# Side-chain substitutions in a minibinder against a RelE/StbE family toxin

The target was a RelE/StbE family addiction module toxin from the Terrabacteria group.

Target sequence: MEKPQFDFIKRLDGTSEFEDFLNSIPEKDSAKLLATISKTENHGLLVAQRMEWVKKIEADLFELRSKVGSNIQRAIYFQKVGNDYLITHGFTKKQQKTPKSEIQHAKSVREKYEKGELL

Starting binder sequence: LRLKLVSIKMLEPKPDEPLTSAFLYVNPKKGIFYAVAEARGEAKVVDGDKDEAAKKMRELAEEAAREGLYELKELIEEALEDMIEYVKSQ

Folding the sequences together gives this model.
Amino acid sequence: MEKPQFDFIKRLDGTSEFEDFLNSIPEKDSAKLLATISKTENHGLLVAQRMEWVKKIEADLFELRSKVGSNIQRAIYFQKVGNDYLITHGFTKKQQKTPKSEIQHAKSVREKYEKGELL
Amino acid sequence: LRLKLVSIKMLEPKPDEPLTSAFLYVNPKKGIFYAVAEARGEAKVVDGDKDEAAKKMRELAEEAAREGLYELKELIEEALEDMIEYVKSQ
Repeated sequence: MEKPQFDFIKRLDGTSEFEDFLNSIPEKDSAKLLATISKTENHGLLVAQRMEWVKKIEADLFELRSKVGSNIQRAIYFQKVGNDYLITHGFTKKQQKTPKSEIQHAKSVREKYEKGELL
Repeated sequence: LRLKLVSIKMLEPKPDEPLTSAFLYVNPKKGIFYAVAEARGEAKVVDGDKDEAAKKMRELAEEAAREGLYELKELIEEALEDMIEYVKSQ
């Protein structure tokens, strides 16, 4: 599994919760998180894990990690198939630990995707 | 997305060493560039229009050189070349 490819889960109308998130935070923070995604795609998940750009948060859920100063951003993702991964959503981290509500939201997004209610 | 990738410059990863990279993004509607420079586990983000971003990127490259981070200096300068080419293509 050398180089992952990340896509954003989309609503049926083609909009994306993750794109909404990226557009809602300061553009410096968006650039930094996009850079983290690109570094992970270019260097692979083993390097990304060693560098702490990604972290496992549950058996089948992972997070991409970014910060600019005190602004901490996270994006939750899961494996679609092979080297293809899907980002469910992003959030600004206000606590040391990922909130259970964000984990539950990611699970809900994944369930909708698996049912064909998201793309 | 508001931001478009203009440049990605990275060194090959080495065991036990922090990565060195320089990324450049643009908001094409605003004409604002965002440069993300990283070395020794520390990242800096600077921004501005084409002229202010170029000035800040040159300052980051000079700062990198003063700190002995010559590879980061080179990556920033290469990203700046990509910015110049992007602006010409607009």

Nothing was measured: all structures and effects on binding were computed.

1. N27→S shortened a binder asparagine that hydrogen-bonded to target E27 and rested against it. Swapping it in was predicted to leave a weaker binder, so the start remained the running best. Serine only grazed target E27, probably being too short to keep the bond.

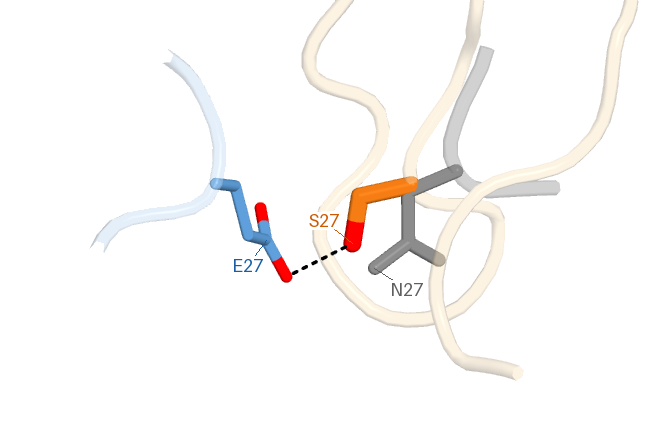
N27→S beside target E27, with the old side chain gray, the new one orange and target residues blue. Here and below, any dashes link polar atoms that lie close in one sampled model; some don't hold up in repeat predictions, and the text doesn't count them.

2. Y34→R replaced a tyrosine on the binder's third strand that lay against target E27, K28 and A31 and hydrogen-bonded to E27. With this substitution, the complex was expected to form far less readily. No reliable binding arrangement emerged; arginine may have been a poor substitute for the ring's broad surface.

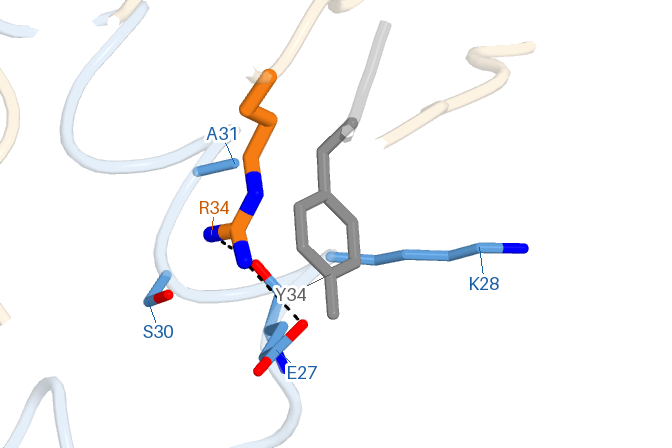
Y34→R with target E27, K28, S30 and A31.

3. V45→S altered a valine on the binder's fourth strand that leaned on target K28. Against the running best, it lowered predicted affinity. Serine made no lasting contact, and binder V36 and A43 lost their packing against target A31 and K32, respectively. Valine's compact, greasy shape probably suited the lysine's hydrocarbon stem.

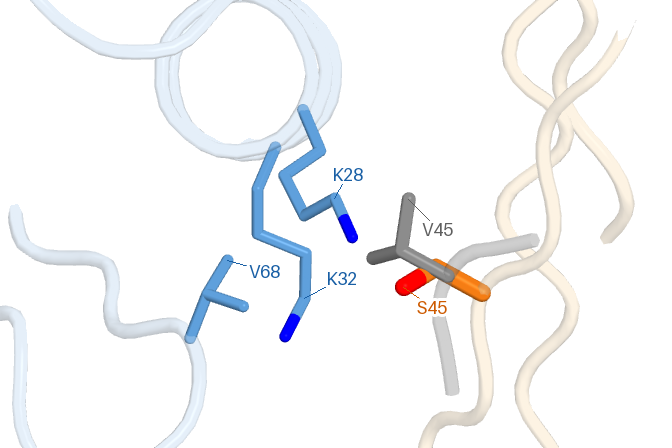
V45→S with target K28, K32 and V68.

4. D47→W replaced a binder aspartate that touched target K28 and formed a salt bridge with it. In the model, the mutant held the target about as firmly, and it was not kept. Tryptophan still lay against that lysine, suggesting that the salt bridge was dispensable or that packing made up for it.

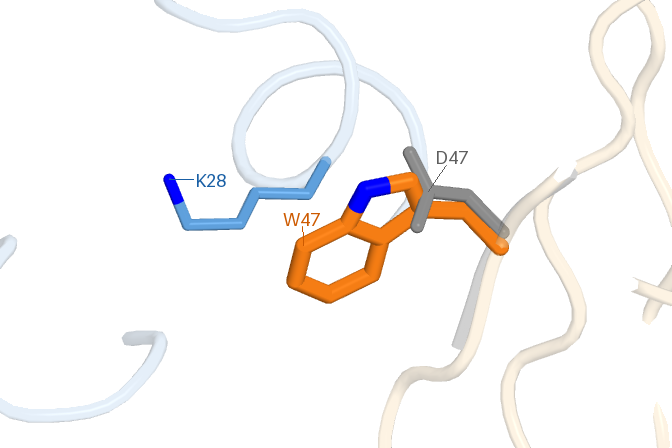
D47→W beside target K28.

5. L3→K/V45→N changed a binder loop leucine touching target S30, A31 and L34, along with the valine on target K28. Predicted binding went down sharply. The mutant could not be placed reliably. Both substitutions put polar groups at nonpolar contacts, a plausible cost that could not be divided between them.

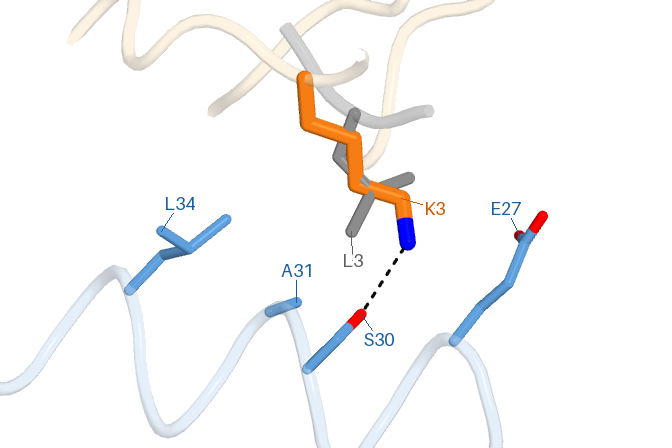
L3→K with target E27, S30, A31 and L34.

6. R2→Q/V45→Y changed the same valine and a binder loop arginine, which hydrogen-bonded to the target backbone at L22, N23 and I25 and paired with target E27. Swapping in both left a much weaker predicted binder. Glutamine engaged only target N23, while tyrosine met target V68 instead of K28. The lost arginine network, the ring's bulk or both may have been responsible.

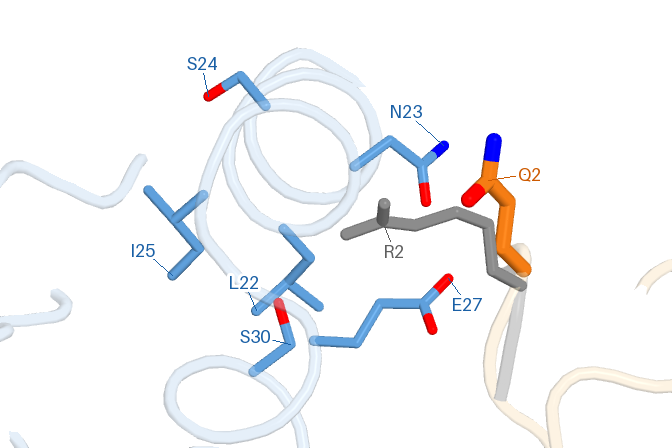
R2→Q with target L22, N23, S24, I25, E27 and S30.

7. Y25→L/V36→D altered two binder strands. Y25 had covered target A31, L34 and A35 and hydrogen-bonded to the A35 backbone, while V36 had touched target A31 and K32. The mutant's complex was expected to form less readily. Leucine lost target A35, and aspartate gave up target A31 while forming a salt bridge with K32. The new charge pair apparently did not offset the losses.

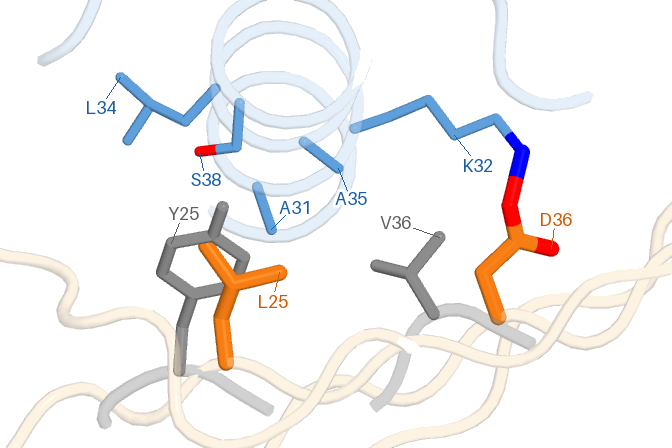
Y25→L/V36→D with target A31, K32, L34, A35 and S38.

8. D16→R/L19→P changed two binder loop residues: an aspartate with no stable target contact, and a leucine against target H43, M51 and W53. Relative to the running best, the pair greatly raised predicted affinity, and both were carried forward. Proline kept the leucine's partners, binder P18 gained contact with target M51, and binder V36 reached target A35. Arginine found no steady partner. Proline may have stiffened the loop in a favorable shape, but the charge reversal could also have contributed, and neither was tried alone.

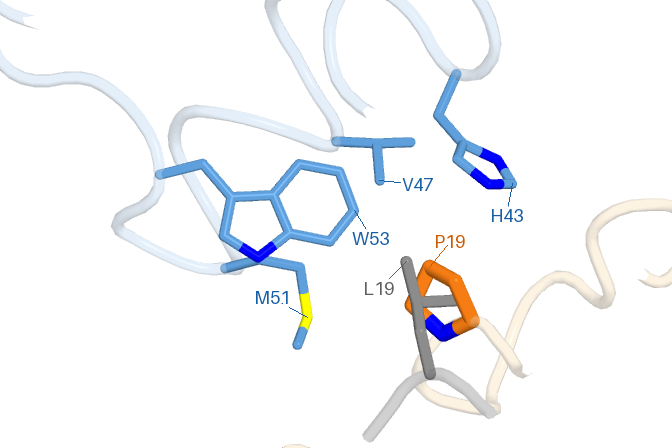
L19→P with target H43, V47, M51 and W53.

9. I8→E replaced an isoleucine on the binder's first strand that only brushed target S38 and N42. With it, the binder was predicted to hold the target more firmly, and this mutant became the running best. Glutamate hydrogen-bonded to target S38, probably suiting this polar patch better than a hydrocarbon had.

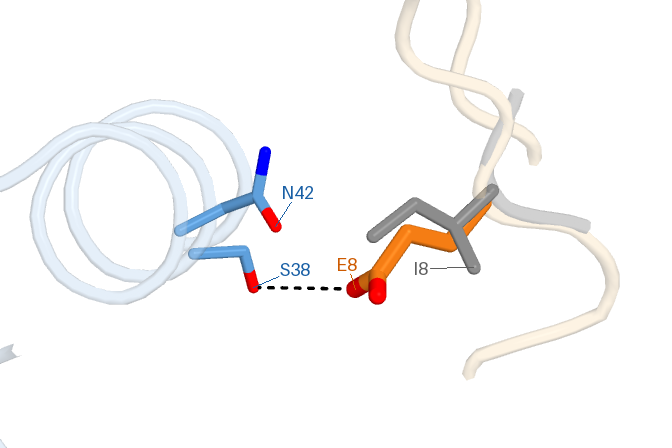
I8→E with target S38 and N42.

10. L11→Y/Y34→D changed a binder loop leucine that grazed target H43 and the tyrosine lying across target E27, K28 and A31. Computed binding fell steeply. No dependable structure emerged to explain it. Losing the ring and putting an acid near target E27 was a plausible cause, consistent with mutant 2, although L11→Y may have shared the blame.

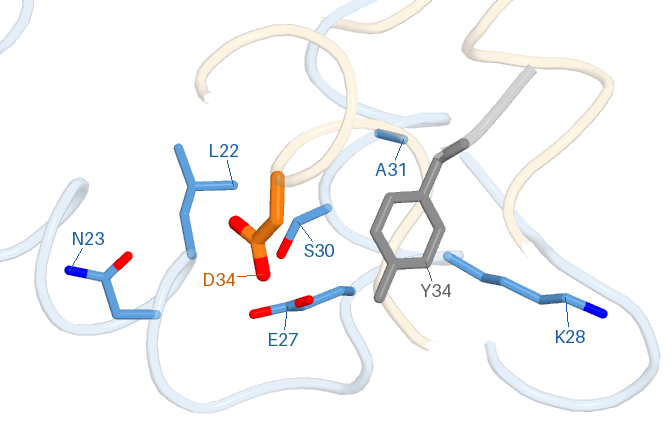
Y34→D, laid onto the earlier design's pose, with target L22, N23, E27, K28, S30 and A31.

11. Y25→R replaced the binder tyrosine that spanned target A31, L34 and A35. Swapping in arginine was predicted to weaken the binder. Of those partners it kept only L34, which binder L3 stopped touching. A flexible, charged chain seemed ill suited to this nonpolar stretch of helix.

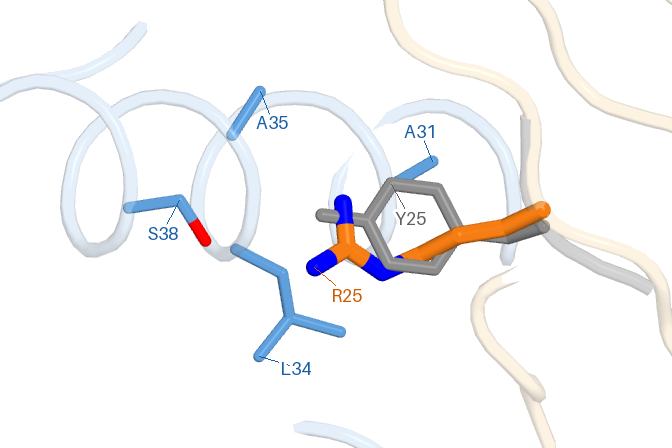
Y25→R with target A31, L34, A35 and S38.

12. Y25→L, this time alone, replaced the same tyrosine, hydrogen-bonded to the backbone of target A35. The complex was expected to form far less readily. Leucine retained target A31 and L34 but lost A35, and binder V36 slipped off target A31. Hydrophobicity alone was apparently insufficient, since leucine and arginine both lacked tyrosine's ring and missed its backbone bond. Mutant 7 had suffered less, but on a different background, so a rescue by V36→D was not established.

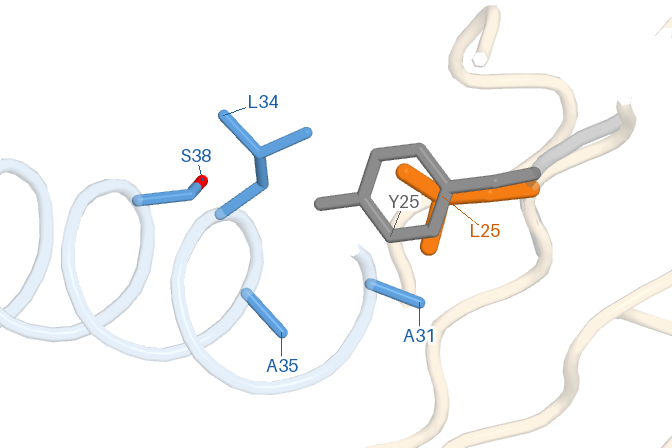
Y25→L with target A31, L34, A35 and S38.

13. S21→W/A43→Y enlarged two binder strand residues that scarcely reached target K39 and K32, respectively. Compared with the running best, the pair lowered modelled affinity. Tryptophan lay against target K39, N42 and H43, while tyrosine touched target K32 and V68 and hydrogen-bonded to the backbone of K67 and G69. However, binder Y25 and V36 lost their packing against target A35, and binder M10 left target K39. The added bulk may have disturbed a better existing fit.

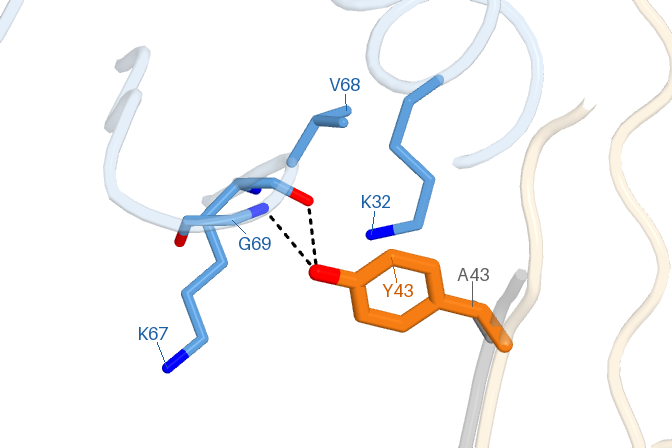
A43→Y with target K32, K67, V68 and G69.

14. L1→I changed the binder's first residue, which rested on target L22 and L34. The mutant was predicted to hold the target about as firmly and was not adopted. Isoleucine touched target F8, E19 and L22, apparently trading one set of packing contacts for a comparable one.

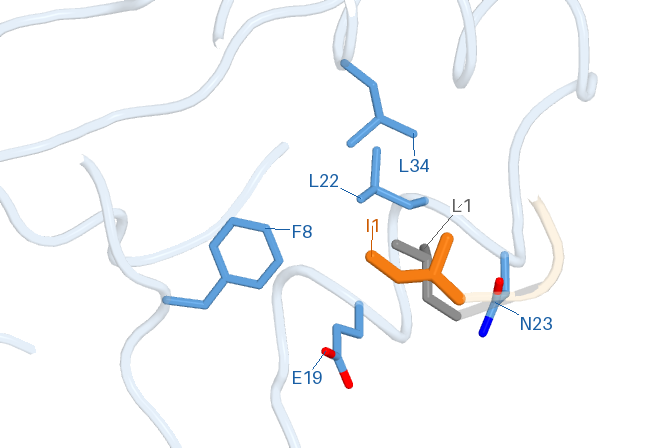
L1→I with target F8, E19, L22, N23 and L34.

15. N27→V/V45→E replaced the binder asparagine bonded to target E27 and the valine that now touched target K28 and K32. Predicted binding went down greatly. The new valine touched target E27 without a hydrogen bond, while glutamate formed a salt bridge with target K32 but left K28. Either loss could have mattered, as both positions had proved sensitive on their own.

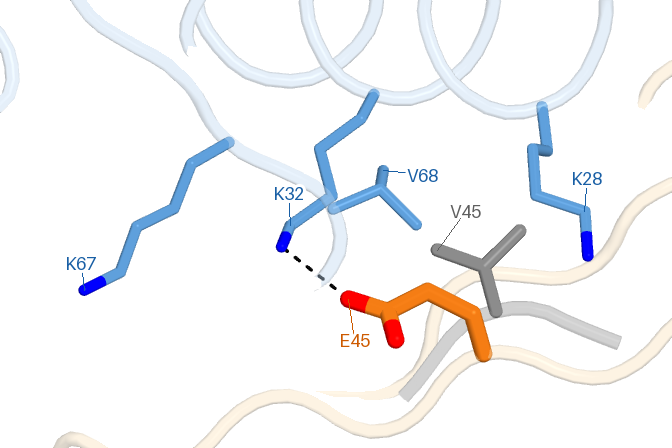
V45→E with target K28, K32, K67 and V68.

16. E71→D shortened a glutamate on the binder's second helix that had no lasting target contact. Swapping it in left about as good a predicted binder, and the running best stood. Aspartate likewise found no partner, as expected of a conservative change away from the interface.

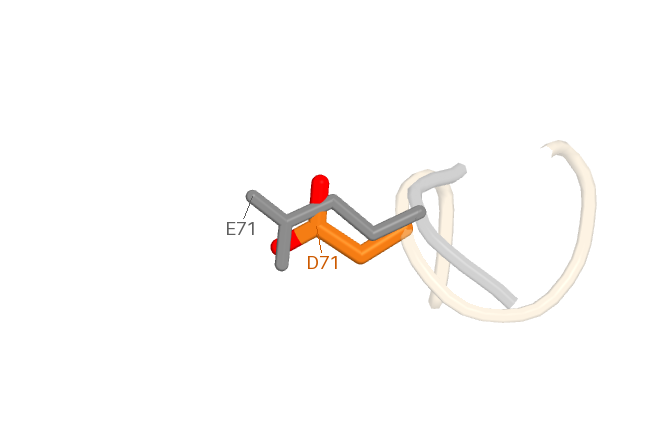
E71→D, with no target residue near enough to draw.

The overall best was mutant 9, carrying I8→E/D16→R/L19→P. Its interface was modelled with confidence, and its predicted binding was far better than the start's.

Final binder sequence: LRLKLVSEKMLEPKPREPPTSAFLYVNPKKGIFYAVAEARGEAKVVDGDKDEAAKKMRELAEEAAREGLYELKELIEEALEDMIEYVKSQ

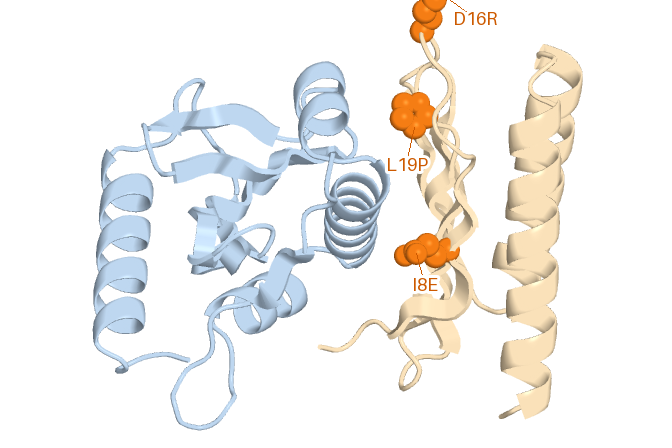
The final complex, with the target pale blue, the binder pale orange and side chains that differ from the start as orange spheres.

The predictions favored a binder that covered the target helix around A31, L34 and A35 with nonpolar and aromatic side chains: L3, Y25, Y34, V36 and the untested F23. Both tyrosines combined packing with a hydrogen bond, and every mutant replacing either fared worse. Around that core, the preferred binder residues were asparagine at 27 for target E27, compact valine at 45 for target K28, and glutamate at 8 for target S38. Proline at 19, facing target H43, M51 and W53, was favored together with arginine at 16. Binder R2, near target N23, seemed worth keeping, though it was never changed alone, while positions 1, 47 and 71 tolerated the substitutions tried.

The predictions argued against placing polar groups at the binder's nonpolar contacts, even when a salt bridge resulted, and against adding large rings at 21 and 43 together, where new contacts came at the expense of existing packing.